Antibody Fv variants against a Caudoviricetes tail assembly chaperone

The target was a tail assembly chaperone from Caudoviricetes: MGNVFTLDSVREEVEREFAPVTVDMAEGSVVLRNVLRVPKLRRDKVFKLIDELDAATKDADGKPIPEEDLGFEHMERTAGSAIELIRLVADSDKLAEILCAALEDDVALTLAVFGKWMEVTQPGEAERSQS

The starting Fv, with heavy (H:) and light (L:) chains each numbered sequentially, was: VH: QITLKESGPTLVKPTQTLTLTCTFSGFLFAYGVIQISWIRQPPGKALEWLASISGNDRKYNNPSLKSRLTVTKDTSKNQVVLTMTNMDPVDTATYYCARILVFVLFYLFDAIWGQGTLVTVSS VL: DIQMTQSPSSLSTSVGDRVTITCRASQDIYNYLAWYQQKPGKAPKLLIYAASSLQSGVASRFSGSGSGTDFTFTISSLQPEDVATYFCQQGYEYPWTFGQGTKLEIK

Predicted complex (target, then binder):
Amino acid sequence: MGNVFTLDSVREEVEREFAPVTVDMAEGSVVLRNVLRVPKLRRDKVFKLIDELDAATKDADGKPIPEEDLGFEHMERTAGSAIELIRLVADSDKLAEILCAALEDDVALTLAVFGKWMEVTQPGEAERSQS
Amino acid sequence: QITLKESGPTLVKPTQTLTLTCTFSGFLFAYGVIQISWIRQPPGKALEWLASISGNDRKYNNPSLKSRLTVTKDTSKNQVVLTMTNMDPVDTATYYCARILVFVLFYLFDAIWGQGTLVTVSS
Amino acid sequence: DIQMTQSPSSLSTSVGDRVTITCRASQDIYNYLAWYQQKPGKAPKLLIYAASSLQSGVASRFSGSGSGTDFTFTISSLQPEDVATYFCQQGYEYPWTFGQGTKLEIK
């Protein structure tokens, strides 16, 4: 009996450990989930998108392509994949579409929102400040 | 929080095969941008990268040791295993596993290392 | 393979002094260079990535500069806890390679 706990107490632990990113908009706040909190069908697509984004920045030998050699076409393709990922991880399809409409013509903003999601939801980023 | 811990024998005889296990926690090992890498440091010498395996199962081996190294993963156990054949006294070193995050688009690089395990190769 | 040549191999200086360590790559690695601190008996700790970006939780007295083949690591004001060996590492191509290290001591 020593290993009994409520589902809600474990859910709260998971929510802290795998925290999301929240984007506040005038229309409401959309929560971009950690990938571990995304249903399996969507999660598999998220993995594929992240791997495609990474692969697009590397040559056939796996070396990084210098940024000056990646054209605007690459940045537009990256922004398109980032918008697709945002839809997949969002907790509200309606709010996600509002966010994505705001991002669709703004490559820099799209990449910034995606970058924030990657930074915040990658496990272990907070560990840097430990002594 | 991210942790990695190396386990395996601390003493190996010449010609034997070394098998080291890296047990990790605190992160999702499913992306190609995340690698578990094996790196060694002979006493008083520079670090030497041995092998890496990515979350999407891509594998990289140091060419100078390629025929001797095998890296595999068992995602159900949160483990990565290094096998190194034909050990020699010059392979005496502290062996580390590390989680490496590389995402070129944002110039993100991160490296979190295990505590290391000393492996001595002697008769 | 890209060779990383680090200098000096050892350095002894006083608390409060400015410390400079250099690293040279045998070919262009752009900004794919990291600096690590390793204290005796411990694993390396990442301080600087992308040549000049300070890792989260790392003291601001540490900095890095350079690109291409020539890189510099600086401690603006040496503290007693900075006694360690410092390494550069290139992350541009496999095999990833490390400098031989600089052992930093306090007089």

All structures and effects described here were computed rather than measured, with each effect reflecting how a predicted interface was rated.

The first step changed H:leucine 28 to asparagine in CDR-H1, where the leucine lay against target Leu36 and Phe47. Predicted binding was greatly reduced, and the starting design remained the template. The variant had no reliable placement on the target, probably because a polar amide suited this hydrophobic patch poorly.

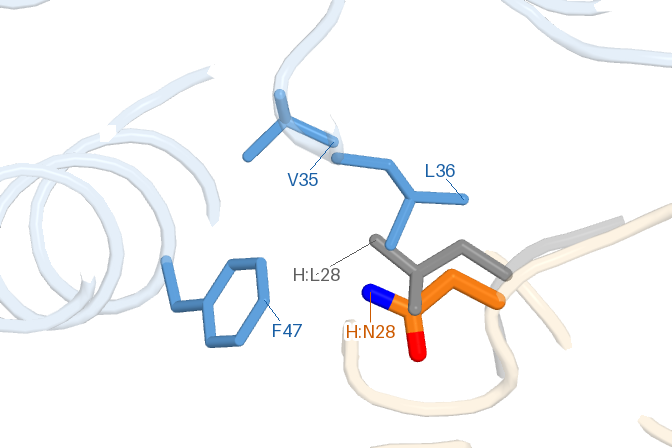
H:leucine 28 to asparagine is overlaid on the template pose, with the old side chain gray, the new one orange, and target Val35, Leu36 and Phe47 blue. Dashes in these pictures mark polar contacts in a single prediction; the text follows the consensus of the predictions, so the two can differ.

Step two combined H:phenylalanine 27 to valine, H:tyrosine 31 to methionine and L:serine 56 to lysine. The phenylalanine had grazed target Pro123, the tyrosine had covered target Val35, Phe47 and Ile50, and the serine had touched target Arg128. The modelled interface deteriorated, and the pose became uncertain. The lysine may have repelled the arginine, but its effect was not isolated.

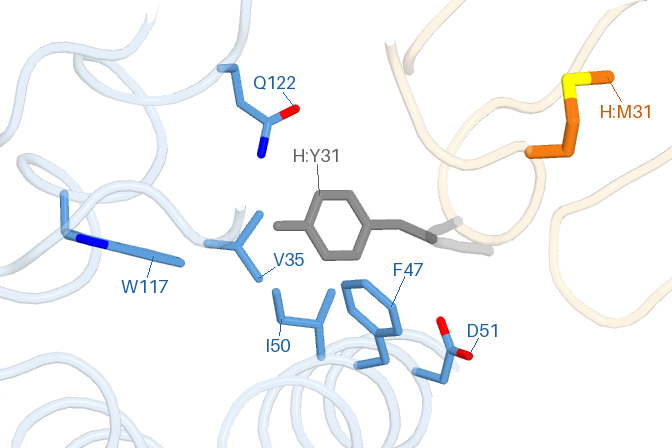
H:tyrosine 31 to methionine is overlaid on the template pose near target Val35, Phe47 and Ile50.

Next came H:tyrosine 107 to leucine, at a CDR-H3 position that hydrogen-bonded to target Glu67. Predicted binding was essentially unchanged, and the template kept its tyrosine. The leucine found no consistent partner, while H:Val33 gained contact with target Ile50. The hydrogen bond therefore seemed dispensable.

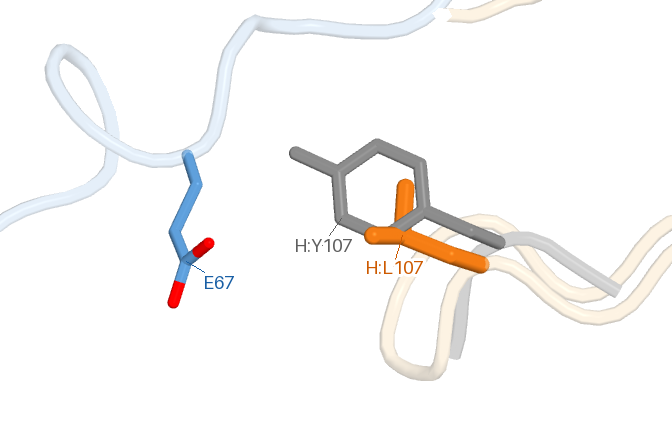
H:tyrosine 107 to leucine is shown beside target Glu67.

Step four exchanged aromatics: H:tyrosine 31 to phenylalanine, H:phenylalanine 106 to tyrosine and L:tyrosine 92 to tryptophan. H:Tyr31 had occupied the patch around target Phe47, H:Phe106 had rested on target Leu111, Phe114 and Gly115, and L:Tyr92 on target Lys63 and Pro64. The modelled interface deteriorated sharply, leaving no dependable pose. Bringing a hydroxyl onto the nonpolar helical surface beneath H:106 was one possible cause.

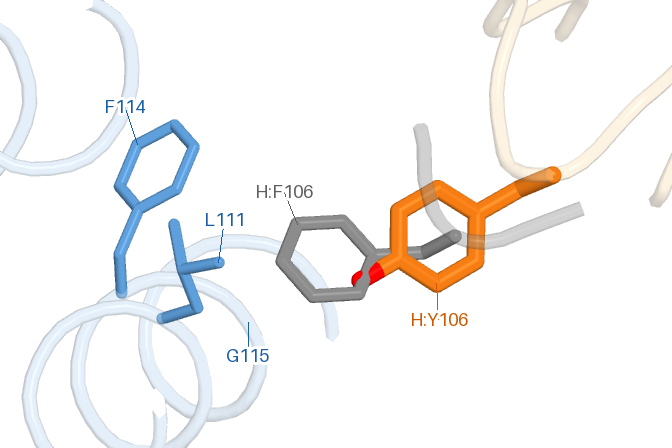
H:phenylalanine 106 to tyrosine is superimposed on the template pose with target Leu111, Phe114 and Gly115.

The fifth step made H:leucine 28 to isoleucine, L:tyrosine 30 to aspartate and L:serine 56 to aspartate. On the target, the leucine had contacted Leu36 and Phe47, the tyrosine Pro66, and the serine Arg128. Predicted binding was much reduced, and the new contacts could not be trusted. Isoleucine is also hydrophobic, so its shape may have mattered, although either aspartate could have been responsible.

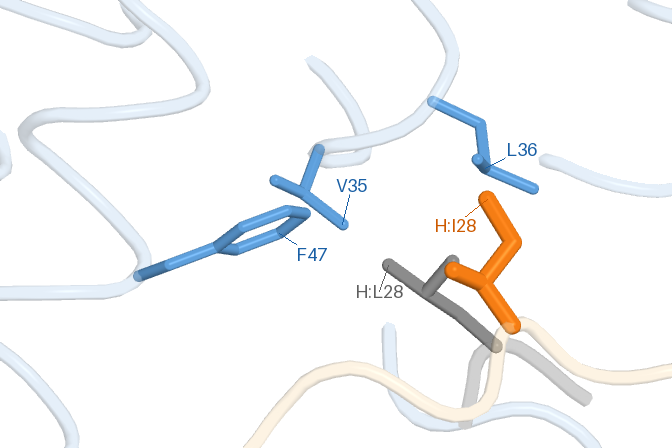
H:leucine 28 to isoleucine is laid over the template pose beside target Val35, Leu36 and Phe47.

Step six brought H:leucine 28 to valine, H:tyrosine 107 to histidine and H:aspartate 110 to tryptophan. The leucine and tyrosine had the partners already described, and the aspartate formed a salt bridge with target Arg128, close to the like charge of target Glu125. A large deterioration of the modelled interface followed, with no settled pose. Shortening H:28 and removing the salt bridge were both plausible costs.

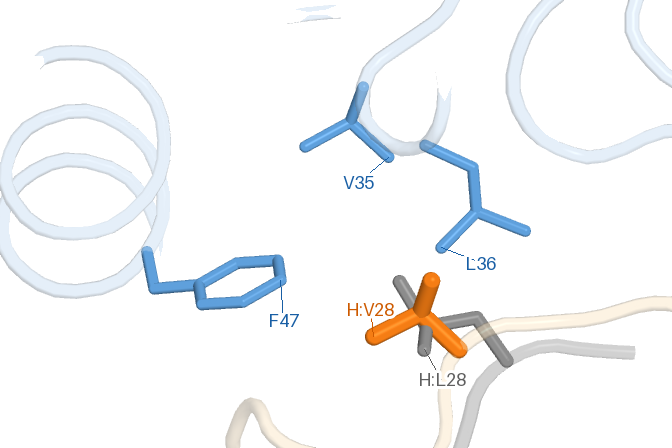
H:leucine 28 to valine appears with target Val35, Leu36 and Phe47.

In step seven the substitutions were H:phenylalanine 27 to leucine, H:tyrosine 31 to phenylalanine and L:tyrosine 30 to leucine. These rings had, respectively, brushed target Pro123, covered the target Phe47 patch and leaned on target Pro66. Predicted binding was strongly reduced. With no trustworthy pose, the contacts offered no explanation.

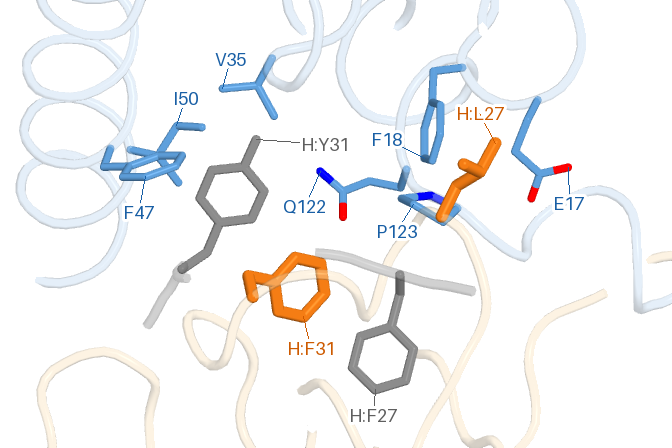
H:tyrosine 31 to phenylalanine and H:phenylalanine 27 to leucine are overlaid on the template pose near target Phe18, Phe47 and Pro123.

Step eight joined H:phenylalanine 27 to isoleucine, beside target Pro123, with H:glycine 32 to aspartate and H:asparagine 56 to tyrosine. Both the glycine backbone and the CDR-H2 asparagine had hydrogen-bonded to target Asp51. The modelled interface deteriorated, and the Fv's position became doubtful. A new carboxylate near target Asp51 could have been repelled, though the other substitutions may have contributed.

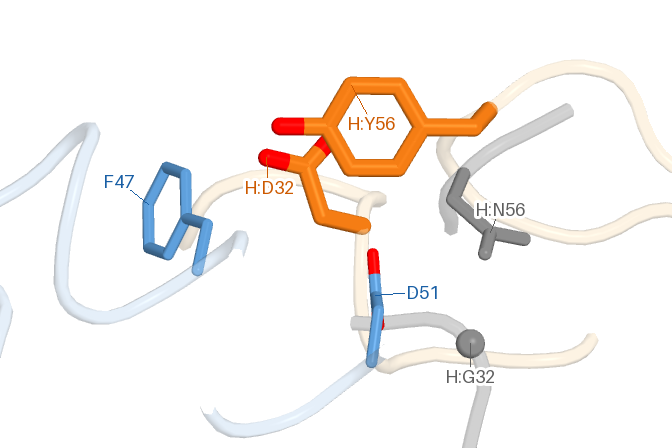
H:asparagine 56 to tyrosine and H:glycine 32 to aspartate are superimposed on the template pose with target Phe47 and Asp51.

The ninth step tried H:alanine 30 to aspartate, H:asparagine 56 to tyrosine and H:tyrosine 107 to arginine, where the original residues had met target Phe47, Asp51 and Glu67, respectively. Predicted binding was greatly reduced, so the starting design was still the template. No reliable pose emerged. A charge against the aromatic ring, or a bulky residue at H:56, might have disturbed the fit along this target helix.

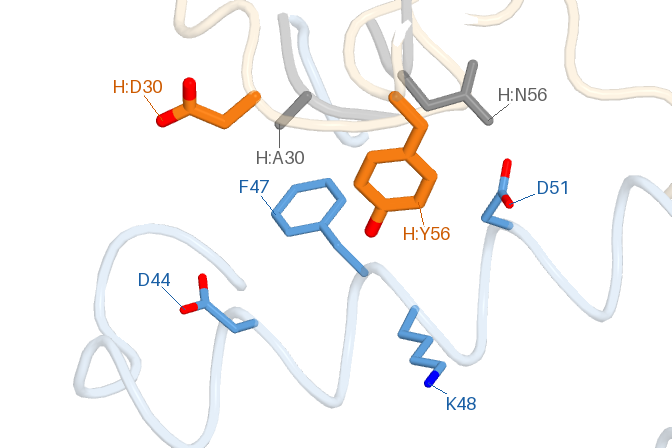
H:asparagine 56 to tyrosine and H:alanine 30 to aspartate are shown with target Asp44, Phe47, Lys48 and Asp51.

Step ten changed H:tyrosine 31 to asparagine, replacing the ring that lay across target Val35, Phe47 and Ile50. The modelled interface improved greatly, and this variant became the template. Of those partners the asparagine kept only Phe47. Meanwhile H:Val33 reached target Ile50, H:Leu105 reached target Phe114, and H:Asn56 stopped packing against target Asp51. The tyrosine had probably been too bulky despite its contacts, and a smaller polar residue may have let the loops seat better.

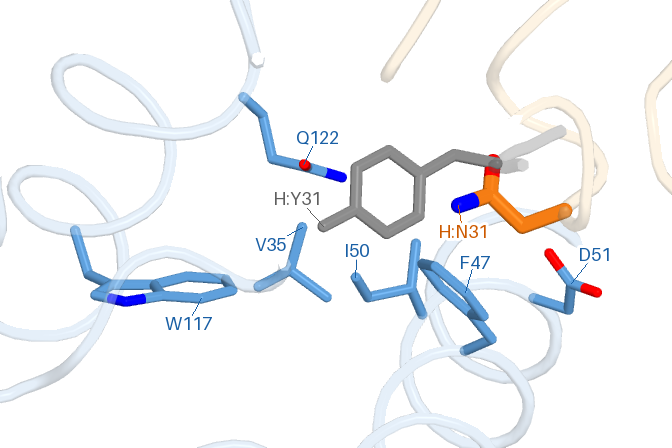
H:tyrosine 31 to asparagine is shown among target Val35, Phe47, Ile50 and Asp51.

Step eleven introduced H:asparagine 31 to arginine, H:valine 102 to glutamate and L:tyrosine 92 to lysine. The asparagine had touched target Phe47, the valine had skimmed target Asp54, and the tyrosine had rested on target Lys63 and Pro64. Predicted binding was severely reduced, with no credible pose. Renewed bulk at H:31 was a possible cause, as were the like charges brought toward target Asp54 and Lys63.

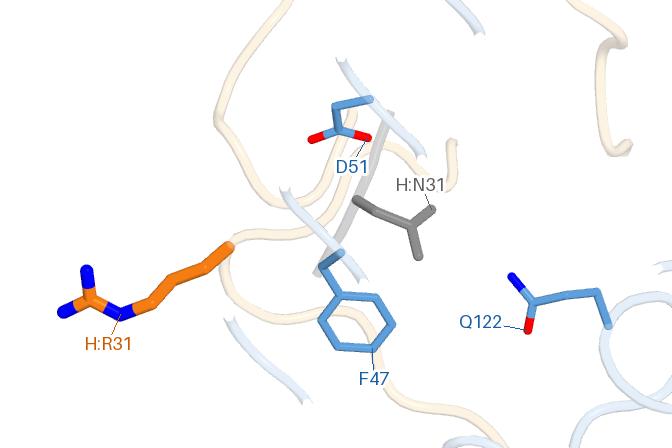
H:asparagine 31 to arginine is laid over the template pose near target Phe47, Asp51 and Gln122.

The twelfth step made H:asparagine 31 to threonine, H:valine 102 to arginine and H:leucine 108 to isoleucine. The asparagine had sat on target Phe47, while the valine only grazed target Asp54 and the leucine target Met118 and Glu119. Predicted binding was improved, and all three substitutions entered the template. H:Thr31 contacted target Phe47 and Ile50, H:Ile108 settled against target Met118, and H:Asn56 gained packing and a hydrogen bond with target Asp51, although H:Leu105 lost target Phe114. Closer packing may have outweighed the proximity of H:Arg102 to the positive target Lys58, but no single substitution could be credited.

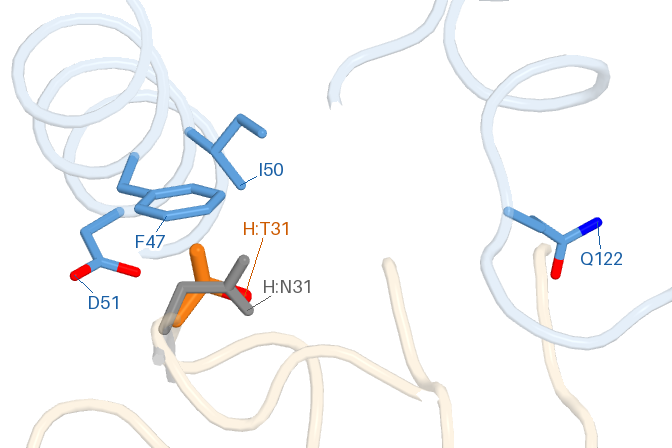
H:asparagine 31 to threonine appears with target Phe47, Ile50, Asp51 and Gln122.

Step thirteen changed H:valine 104 to phenylalanine in CDR-H3, where the valine touched Pro64 in a target loop. The modelled interface deteriorated markedly, and the valine stayed. The phenylalanine instead contacted target Leu53, Thr57 and Thr78, with a backbone hydrogen bond to Thr57. Those contacts did not explain the loss, though reaching toward the helices with a large ring may have strained the loop's fit.

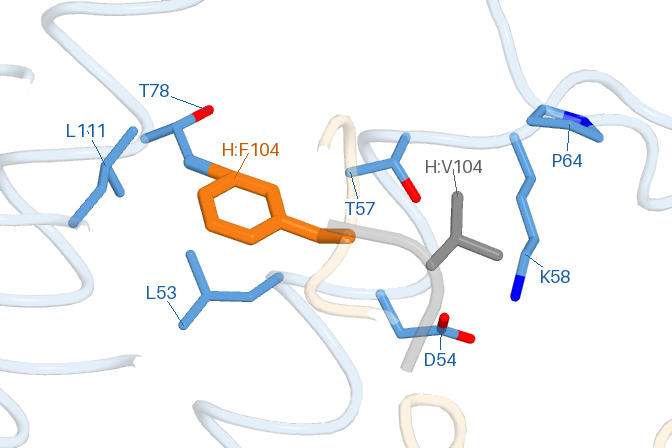
H:valine 104 to phenylalanine is shown among target Leu53, Thr57, Pro64 and Thr78.

Step fourteen combined H:threonine 31 to serine, H:leucine 101 to phenylalanine and H:isoleucine 108 to leucine. On the target, the threonine had touched Phe47 and Ile50, the leucine Gln122, and the isoleucine Met118. The modelled interface improved, making this the template. H:Ser31 kept target Phe47 and hydrogen-bonded to target Asp51, against which H:Asn56 no longer packed. H:Phe101 spread over target Met118, Gln122 and Pro123, and H:Leu108 met target Met118 and Glu119. Backbone hydrogen bonds also linked H:Gln1, H:Gly26 and H:Leu28 to target Glu17, Ala126 and Gly124, respectively. Together the substitutions may have seated the target's C-terminal loop more snugly along CDR-H1.

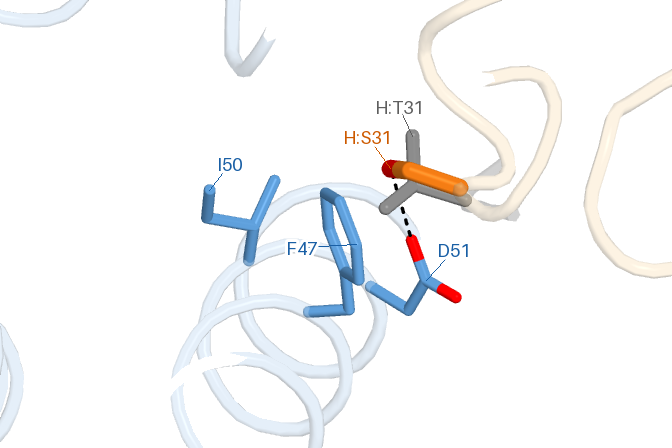
H:threonine 31 to serine is shown beside target Phe47, Ile50 and Asp51.

In step fifteen came H:arginine 99 to leucine, H:valine 104 to tyrosine and H:leucine 108 to asparagine. The arginine had hydrogen-bonded to target Gln122 and formed a salt bridge with target Glu125. The valine had nestled among target Thr57, Lys58 and Pro64, and the leucine against target Met118 and Glu119. Predicted binding was greatly reduced. The pose shifted, H:Leu99 and H:Tyr104 had no lasting contacts, and H:Asn108 only brushed target Gln122. The backbone bonds to target Gly124 and Ala126 also vanished, suggesting that the hold on that loop depended partly on CDR-H3.

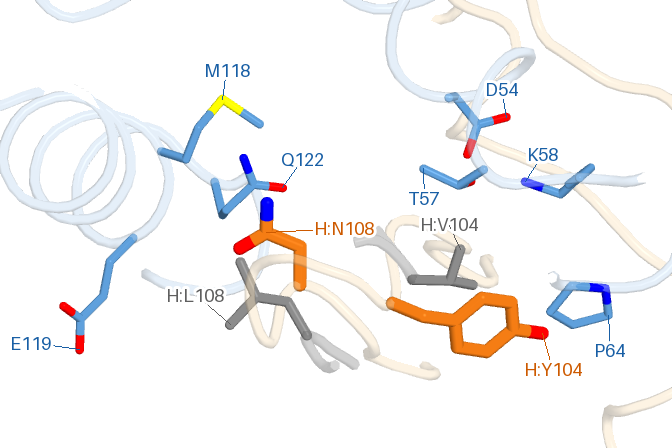
H:valine 104 to tyrosine and H:leucine 108 to asparagine appear with target Thr57, Pro64, Met118 and Gln122.

Step sixteen made H:phenylalanine 27 to tyrosine, H:glycine 32 to asparagine and L:tyrosine 32 to arginine. The phenylalanine had lightly touched target Gly124 and Glu125, the glycine backbone had bonded to target Asp51, and the tyrosine had lain on target Pro64. The modelled interface deteriorated steeply, and the template was retained. The pose was unreliable, but crowding at H:32 or loss of the ring against the proline could have contributed.

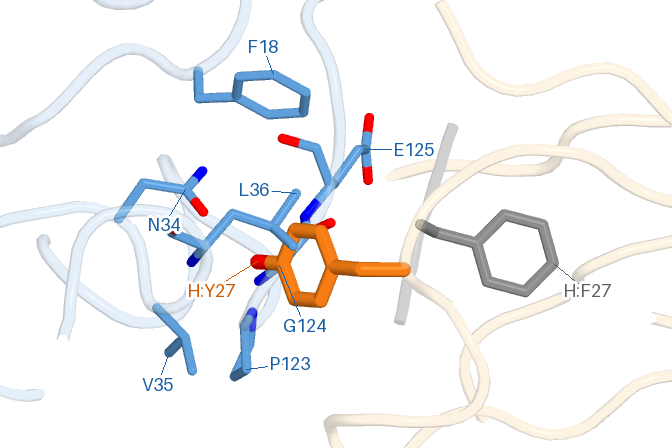
H:phenylalanine 27 to tyrosine is overlaid on the template pose near target Phe18, Pro123, Gly124 and Glu125.

The best design in the series came from step fourteen, with predicted binding greatly improved over the start and a confidently modelled interface. Its net substitutions were H:tyrosine 31 to serine, H:leucine 101 to phenylalanine and H:valine 102 to arginine.

Its sequence was: VH: QITLKESGPTLVKPTQTLTLTCTFSGFLFASGVIQISWIRQPPGKALEWLASISGNDRKYNNPSLKSRLTVTKDTSKNQVVLTMTNMDPVDTATYYCARIFRFVLFYLFDAIWGQGTLVTVSS VL: DIQMTQSPSSLSTSVGDRVTITCRASQDIYNYLAWYQQKPGKAPKLLIYAASSLQSGVASRFSGSGSGTDFTFTISSLQPEDVATYFCQQGYEYPWTFGQGTKLEIK

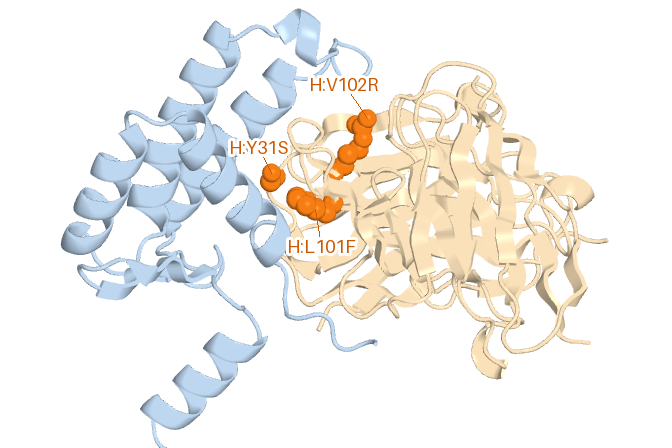
The whole final complex is shown with the target pale blue, the binder pale orange, and side chains differing from the start as orange spheres.

Against target Leu36 and the helix bearing Phe47, Ile50 and Asp51, the predictions favored leucine at H:28 and a small polar residue at H:31, both supported by single substitutions. Alanine at H:30 and glycine at H:32 completed that compact surface. In CDR-H3 they favored valine over an aromatic at H:104, while H:107 tolerated leucine. The best model covered the target's Leu111 to Met118 helical face with the hydrophobic H:Phe101, H:Phe103, H:Phe106 and H:Leu108. It also paired H:Arg99 and H:Asp110 with target Glu125 and Arg128, and laid L:Tyr30, L:Tyr32 and L:Tyr92 along the target's Lys63 to Pro66 loop, although none of these residues was tested alone. The predictions most clearly disfavored a polar amide at H:28 and large rings at H:31 or H:104. Less certainly, they argued against new acidic side chains facing target Phe47, Asp51 or Asp54.